# Fitting a nanobody to a DUF3024 protein

How does a binder grip a surface where positive charges sit among oily rings? Charged groups give up water reluctantly and need well-placed partners, while rings favor close nonpolar packing. This site, on a DUF3024 domain-containing protein from the Terrabacteria group, poses both demands across a patch of strands and loops.

Target sequence: MPLPEHDVEKLRDFCQARVPDRALDQVRVELELSPGAATIVEVRAPWREDYGPDWTRSALARLRYTMRTGVWTLYSRNFRGPIDPPKFRRYPFVGPSAKIEVLIEEIERDPMCAFWG

Starting nanobody: QVQLVESGGGLVQAGGSLKVSCAASGRTSSIYNMAWFRQAPGKEREFVSGIDRGGSTQYADSVKGRFTISRDNTKNTVSLQMDSLKPEDTAVYYCAANDINLDDLSDPDDYDYWGQGTQVTVSS

Folding the sequences together gives this model.
Amino acid sequence: MPLPEHDVEKLRDFCQARVPDRALDQVRVELELSPGAATIVEVRAPWREDYGPDWTRSALARLRYTMRTGVWTLYSRNFRGPIDPPKFRRYPFVGPSAKIEVLIEEIERDPMCAFWG
Amino acid sequence: QVQLVESGGGLVQAGGSLKVSCAASGRTSSIYNMAWFRQAPGKEREFVSGIDRGGSTQYADSVKGRFTISRDNTKNTVSLQMDSLKPEDTAVYYCAANDINLDDLSDPDDYDYWGQGTQVTVSS
Repeated sequence: MPLPEHDVEKLRDFCQARVPDRALDQVRVELELSPGAATIVEVRAPWREDYGPDWTRSALARLRYTMRTGVWTLYSRNFRGPIDPPKFRRYPFVGPSAKIEVLIEEIERDPMCAFWG
Repeated sequence: QVQLVESGGGLVQAGGSLKVSCAASGRTSSIYNMAWFRQAPGKEREFVSGIDRGGSTQYADSVKGRFTISRDNTKNTVSLQMDSLKPEDTAVYYCAANDINLDDLSDPDDYDYWGQGTQVTVSS
């Protein structure tokens, strides 16, 4: 089943707005969609050219949509776990919400320093 | 999208052994964790054991050392070998799955797919 398009567009808008245009050659925030979920990913330019040309990808947050209840659940990346595949934990400081804006605001404010490095 | 079917339940005497299995079908490539939960009459559903795609396992304290979870990613099956069974292990055993690599496999609210359950009865 597809995710609610209106909610997905709000997530895309958040990701686009996160990085000012002047920084796009060094860092980007992207949204990866999968069945039932959206993952916010930070993408960074390589540190040094001799480490390879590939941009690095680091998952920061995962939002799972539950069709039966119509709510999103927020998970944060466990940065002490393996980098690939990333491990997540349920984010305990905001509960499941039908309003994606509640979860976006929590990610933006990041009061527990769980998402942005 | 994903269907889970348990098998292998039955009646066994205390001290005996039983193996339950769960087969996944449908969009199985997205499955990350598979787990067993159980529910006895009049009790809440409780975590028994879980296993991630890489084979890392978690167990409830009440079953550690007696139960062994295993997973075959090519057949999309998870199995629970239950040894040294006690009457307290009597319950309906449910297979569950999700598509997120989690630290803690024990919360039933993190699972999107559930089987219909298989009865395990341990007689004294």

All structures and binding effects here come from computation, and none is measured. Residues are numbered sequentially along each chain, without an antibody numbering scheme. Each variant makes one substitution in the running best, which at first is the starting nanobody.

## The aspartates of CDR3

In the binder's third binding loop, CDR3, Asp103 forms a salt bridge with the target's Arg89, hydrogen-bonds to Asn78, rests against Lys87 and pairs backbones with Phe88. Would dropping aspartate 103 to serine from the panel mean missing a better binder?

Result: No, predicted binding declines. Serine keeps the bonds to Asn78 and Phe88 but loses the packing and the salt bridge, probably because it is short and uncharged.

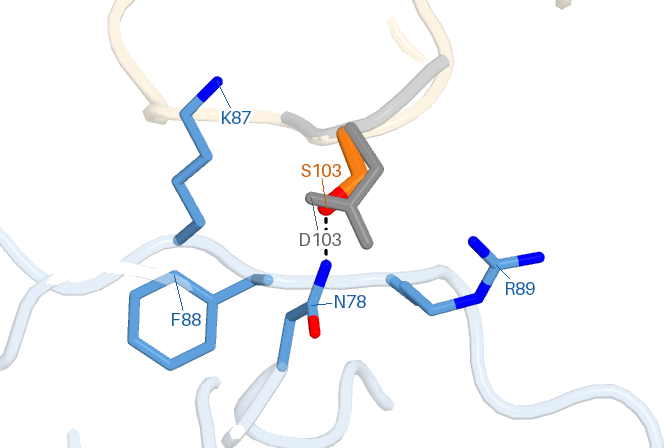
Aspartate 103 to serine near the target's Asn78, Lys87, Phe88 and Arg89, with the old side chain gray, the new one orange and target residues blue. Dashes in these pictures mark polar contacts in a single prediction; only those that persist from model to model count as bonds in the text.

The binder's Asp110 pairs with the target's Arg90 and both touches and hydrogen-bonds to Tyr75. If aspartate 110 to glutamate were built, would it beat the running best?

Result: Probably not; it is predicted to fall short. Glutamate keeps those partners and adds the target's Arg64. Nearby bonds reshuffle, with the binder's Asn101 and Asp109 losing links to Pro85 and Arg64, respectively. The extra length may strain the loop despite the new salt bridge.

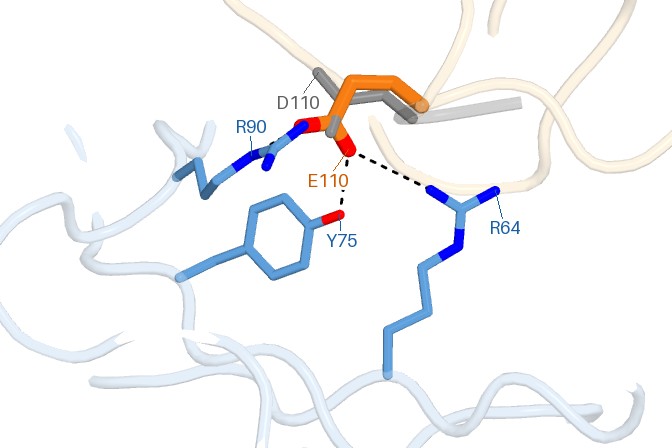
Aspartate 110 to glutamate near the target's Arg64, Tyr75 and Arg90.

Aspartate 110 to tyrosine puts a ring at that same spot beside the target's Tyr75 and Arg90. Is the effect on affinity enhancing, neutral or detrimental?

Result: Strongly detrimental, by prediction. No reliable bound arrangement emerges, so there are no new contacts to interpret. Together with glutamate, this suggests the position suits a compact acid.

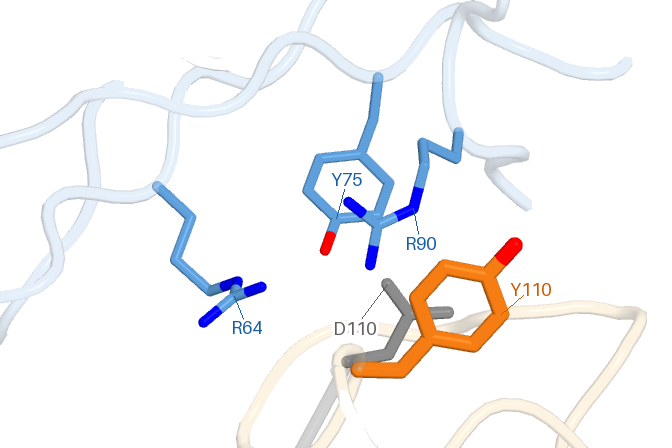
Aspartate 110 to tyrosine, laid onto the earlier design's pose, with the target's Arg64, Tyr75 and Arg90.

## The aromatic patch

The binder's Leu102 lies against the target's Tyr75 and Phe88. Would skipping leucine 102 to phenylalanine cost us a better binder?

Result: No, predicted binding falls sharply, and the complex cannot be modelled with confidence. Aromatic rings often stack well, but a rigid ring may not fit where branched leucine does.

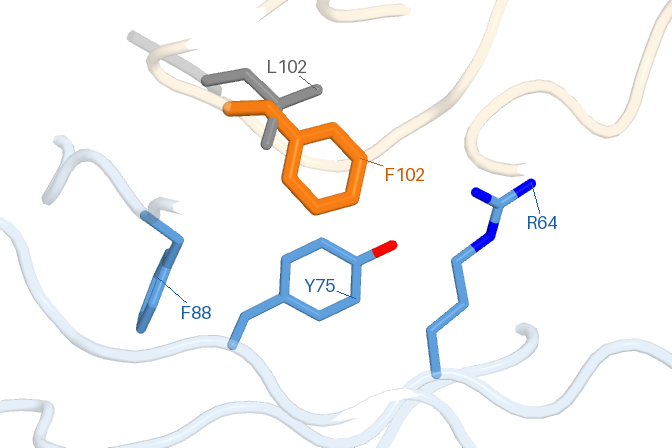
Leucine 102 to phenylalanine near the target's Arg64, Tyr75 and Phe88.

Leucine 102 to tyrosine offers the same target rings a ring with a hydroxyl. Would this variant outdo the running best?

Result: Probably not; it is expected to bind more weakly. Tyrosine keeps the packing and hydrogen-bonds to the target's Arg64, which may explain why it suffers less than phenylalanine. Its neighbors seem displaced, however: the binder's Ile100 leaves Tyr75, Asn101 loses its bond to Pro86, and Asp110 trades Arg90 for Arg64.

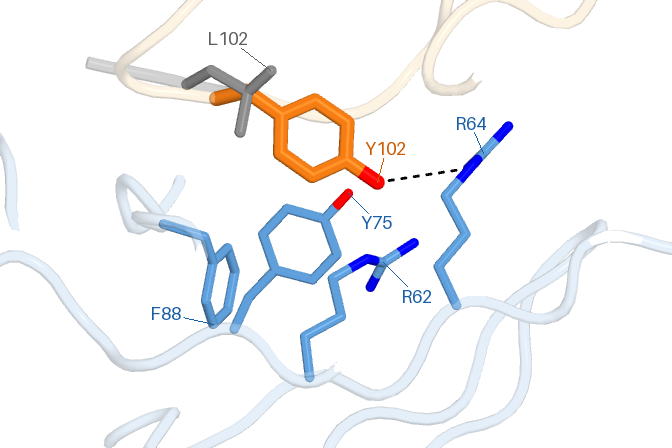
Leucine 102 to tyrosine near the target's Arg62, Arg64, Tyr75 and Phe88.

## CDR1 and the proline-rich loop

Arg27, in the binder's CDR1, only grazes the target's Pro35. Is arginine 27 to tryptophan enhancing, neutral or detrimental?

Result: Neutral, with predicted affinity about the same, so arginine stays. Tryptophan makes no lasting contact, suggesting that the position contributes little.

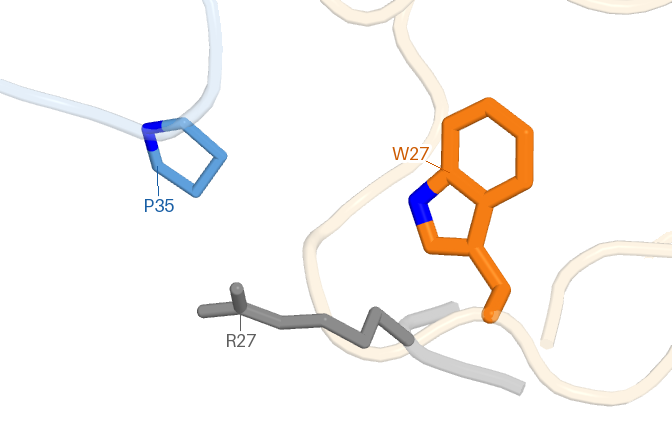
Arginine 27 to tryptophan near the target's Pro35.

Back in CDR3, Asn101 hydrogen-bonds to the backbone of the target's Pro85 and Pro86, nestles against Pro86 and Lys87, and pairs its own backbone with Phe88. If we set aside asparagine 101 to tyrosine, do we overlook a better binder?

Result: No, computed binding is far weaker, and no trustworthy pose is found. A bulky ring probably cannot stand in for a small amide tucked against the target's main chain.

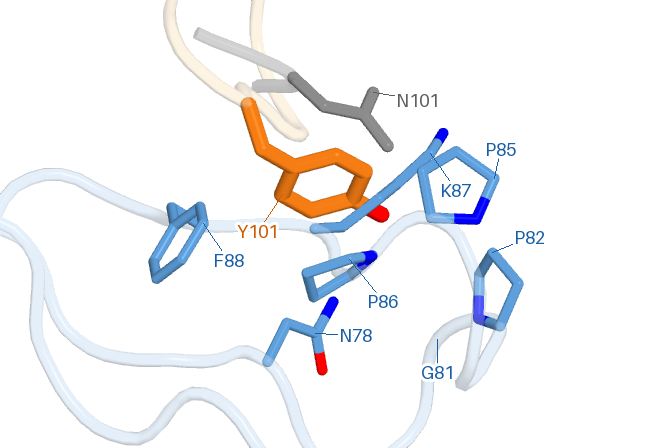
Asparagine 101 to tyrosine, laid onto the earlier design's pose, with the target's Asn78, Pro85, Pro86, Lys87 and Phe88.

Asparagine 101 to glycine removes the side chain facing those prolines. Would it beat the running best?

Result: Probably not; predicted binding drops. Only the backbone pairing with the target's Phe88 survives at this position, and the binder's Ile100 slips off that ring. The amide apparently matters, and glycine may also loosen the loop.

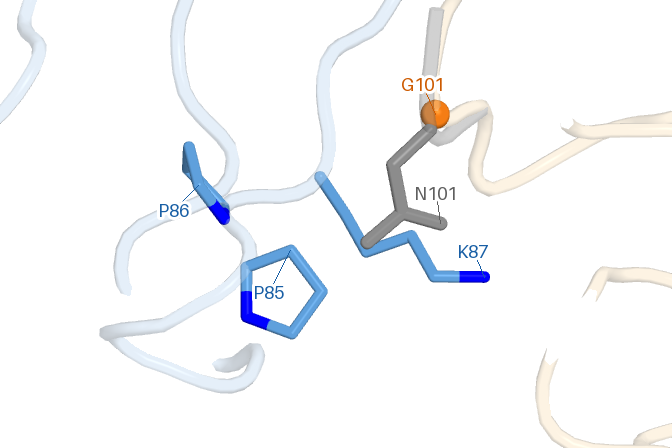
Asparagine 101 to glycine near the target's Pro85, Pro86 and Lys87.

## Around Arg62 and Lys87

The binder's Asp99 holds the target's Arg62 through a salt bridge and a hydrogen bond from its own backbone. Does aspartate 99 to glutamate enhance affinity, leave it unchanged or harm it?

Result: It enhances predicted affinity and becomes the running best. Glutamate retains the backbone bond but loses the salt bridge, so its contacts do not explain the gain.

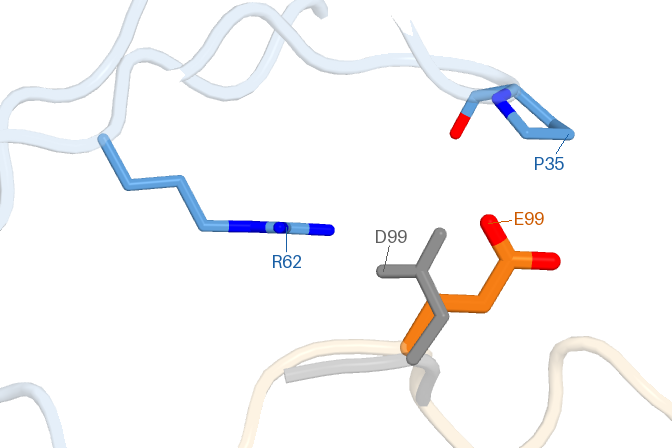
Aspartate 99 to glutamate near the target's Pro35 and Arg62.

Asparagine 101 to glutamine lengthens the amide that bonds to the target's Pro85 and Pro86. Would leaving it out mean missing an improvement?

Result: No, modelled binding weakens. Glutamine still touches Lys87 and pairs backbones with Phe88, but the bonds to the prolines vanish. Given tyrosine and glycine as well, the site seems to need both asparagine's chemistry and its length.

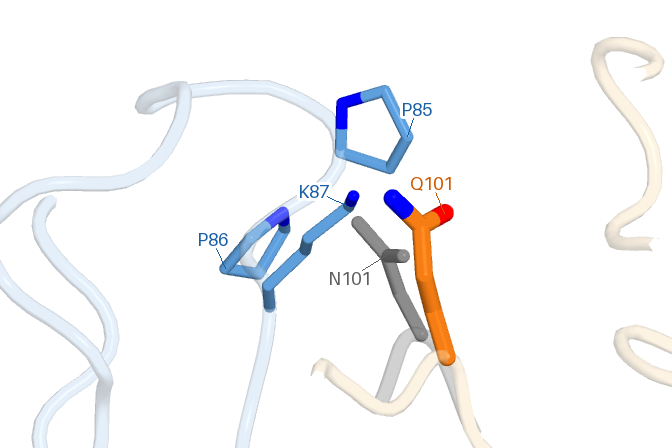
Asparagine 101 to glutamine near the target's Pro85, Pro86 and Lys87.

In the running best, CDR2's Asp52 forms a salt bridge with the target's Lys87. Would aspartate 52 to glutamine bind more tightly?

Result: Probably not; it is predicted to lag behind. Glutamine merely brushes the lysine, and losing the complementary charge is a plausible cause.

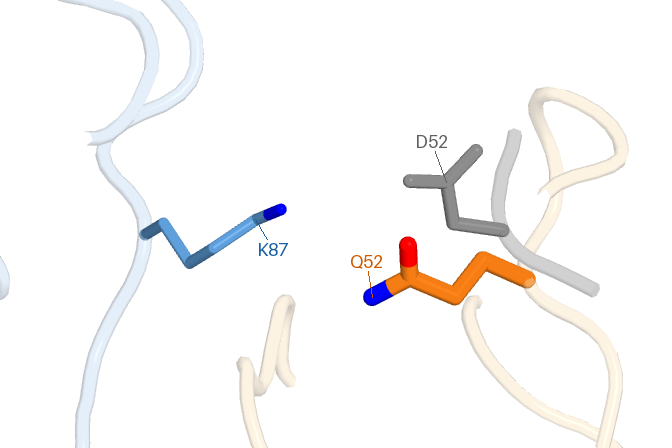
Aspartate 52 to glutamine near the target's Lys87.

## The rim and the center

The binder's Arg27 now rests against the target's Pro35. How should we classify arginine 27 to valine: enhancing, neutral or detrimental?

Result: Neutral in the prediction, leaving the running best unchanged. Valine has no persistent target contact. As with tryptophan, the touch on Pro35 looks dispensable.

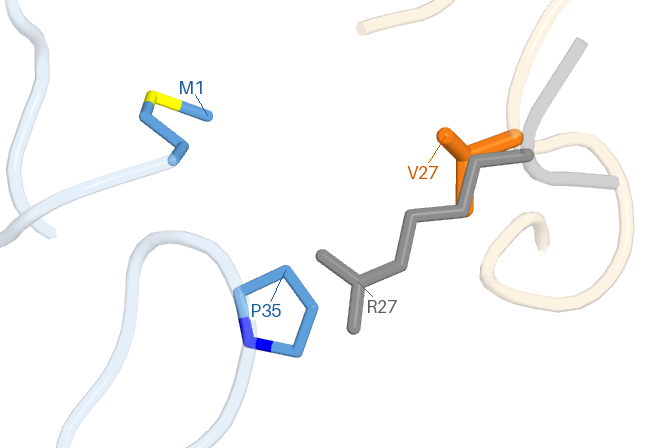
Arginine 27 to valine with the target's Met1 and Pro35.

The binder's Ile100 sits among the target's Arg62, Arg64, Tyr75 and Phe88. Would discarding isoleucine 100 to leucine forfeit a better binder?

Result: No, expected binding declines. Leucine keeps Arg62 and Tyr75 but loses Arg64 and Phe88. The binder's Glu99 also lets go of Arg62, and Arg27 of Pro35. These side chains are isomers, so the position of the branch probably decides the fit.

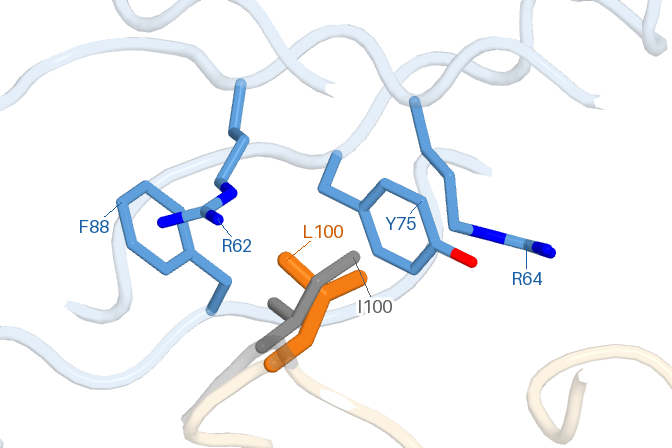
Isoleucine 100 to leucine near the target's Arg62, Arg64, Tyr75 and Phe88.

## Behind the contact surface

Leu105 in CDR3 has no regular contact with the target. If leucine 105 to isoleucine were made, would it surpass the running best?

Result: Most likely, yes; predicted binding improves, and the substitution is carried forward. Isoleucine makes no steady contact either, and the binder's Asp52 actually loses its salt bridge to Lys87. The contacts leave this gain unexplained, though a change in loop shape is possible.

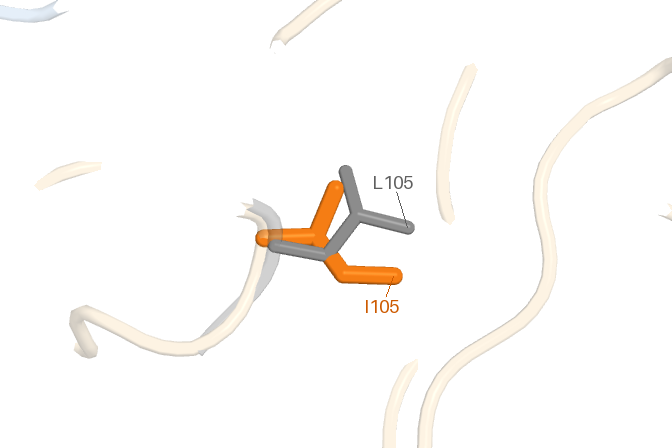
Leucine 105 to isoleucine, with no target residue close enough to draw.

Asn33 in CDR1 likewise has no consistent partner on the target. Is asparagine 33 to aspartate enhancing, neutral or detrimental?

Result: Enhancing, with a large predicted gain that makes it the running best. Aspartate forms no steady contact itself, but the binder's Asp52 regains Lys87, Ser30 meets Pro35, and Glu99 switches from Arg62 to Ser34. Leu102 meanwhile leaves Phe88. The added charge may attract this basic surface from a distance or reposition the loops.

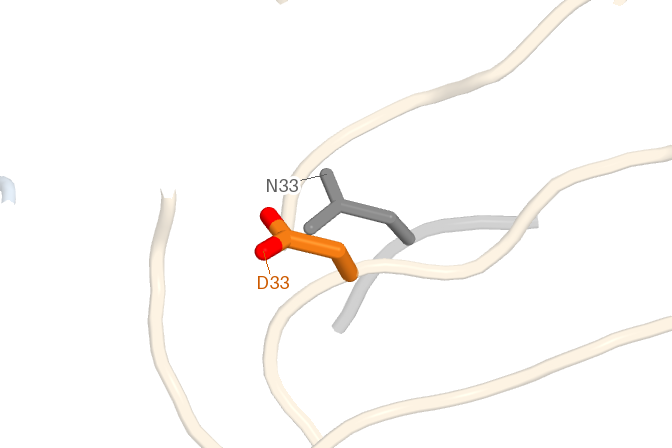
Asparagine 33 to aspartate, with no target residue close enough to draw.

## What this target wants

The best design overall combines aspartate 99 to glutamate, leucine 105 to isoleucine and asparagine 33 to aspartate. It has a confidently modelled interface and is predicted to bind far better than the start.

Final nanobody: QVQLVESGGGLVQAGGSLKVSCAASGRTSSIYDMAWFRQAPGKEREFVSGIDRGGSTQYADSVKGRFTISRDNTKNTVSLQMDSLKPEDTAVYYCAANEINLDDISDPDDYDYWGQGTQVTVSS

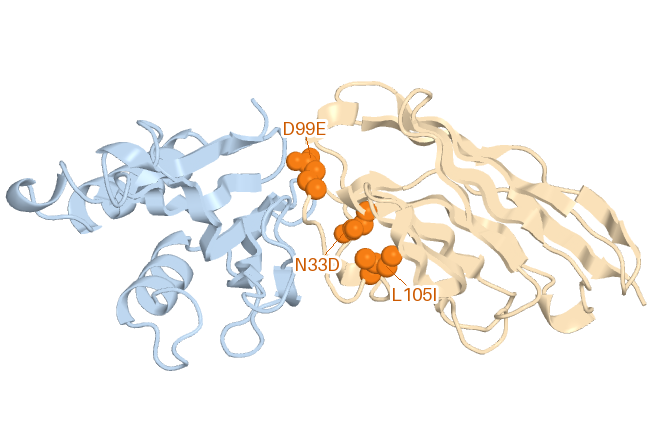
The whole final complex, with the target pale blue, the binder pale orange and the side chains that differ from the start as orange spheres.

The predictions favor a closely fitted CDR3 whose Asn101 and Asp103 pair backbones with the target's Phe88. Ile100 and Leu102 supply branched, nonpolar side chains against Tyr75, with Ile100 also covering Phe88. Asn101 provides a short amide for the backbone of the target's proline-rich loop.

Around that core they favor acids: the binder's Asp103 for Arg89, Asp110 for Arg64 and Arg90, and Asp52 for Lys87, although that last bridge comes and goes. Asp107 and Asp112 also pair with arginines but are untested. Glu99, Ile105 and especially Asp33 help for less certain reasons, while position 27 tolerates both replacements tried.

The predictions argue against aromatic rings at binder positions 101, 102 and 110, and against neutral replacements at 52 and 103. Even conservative swaps at 100, 101 and 110 weaken computed binding, so length and branching deserve as much care as charge.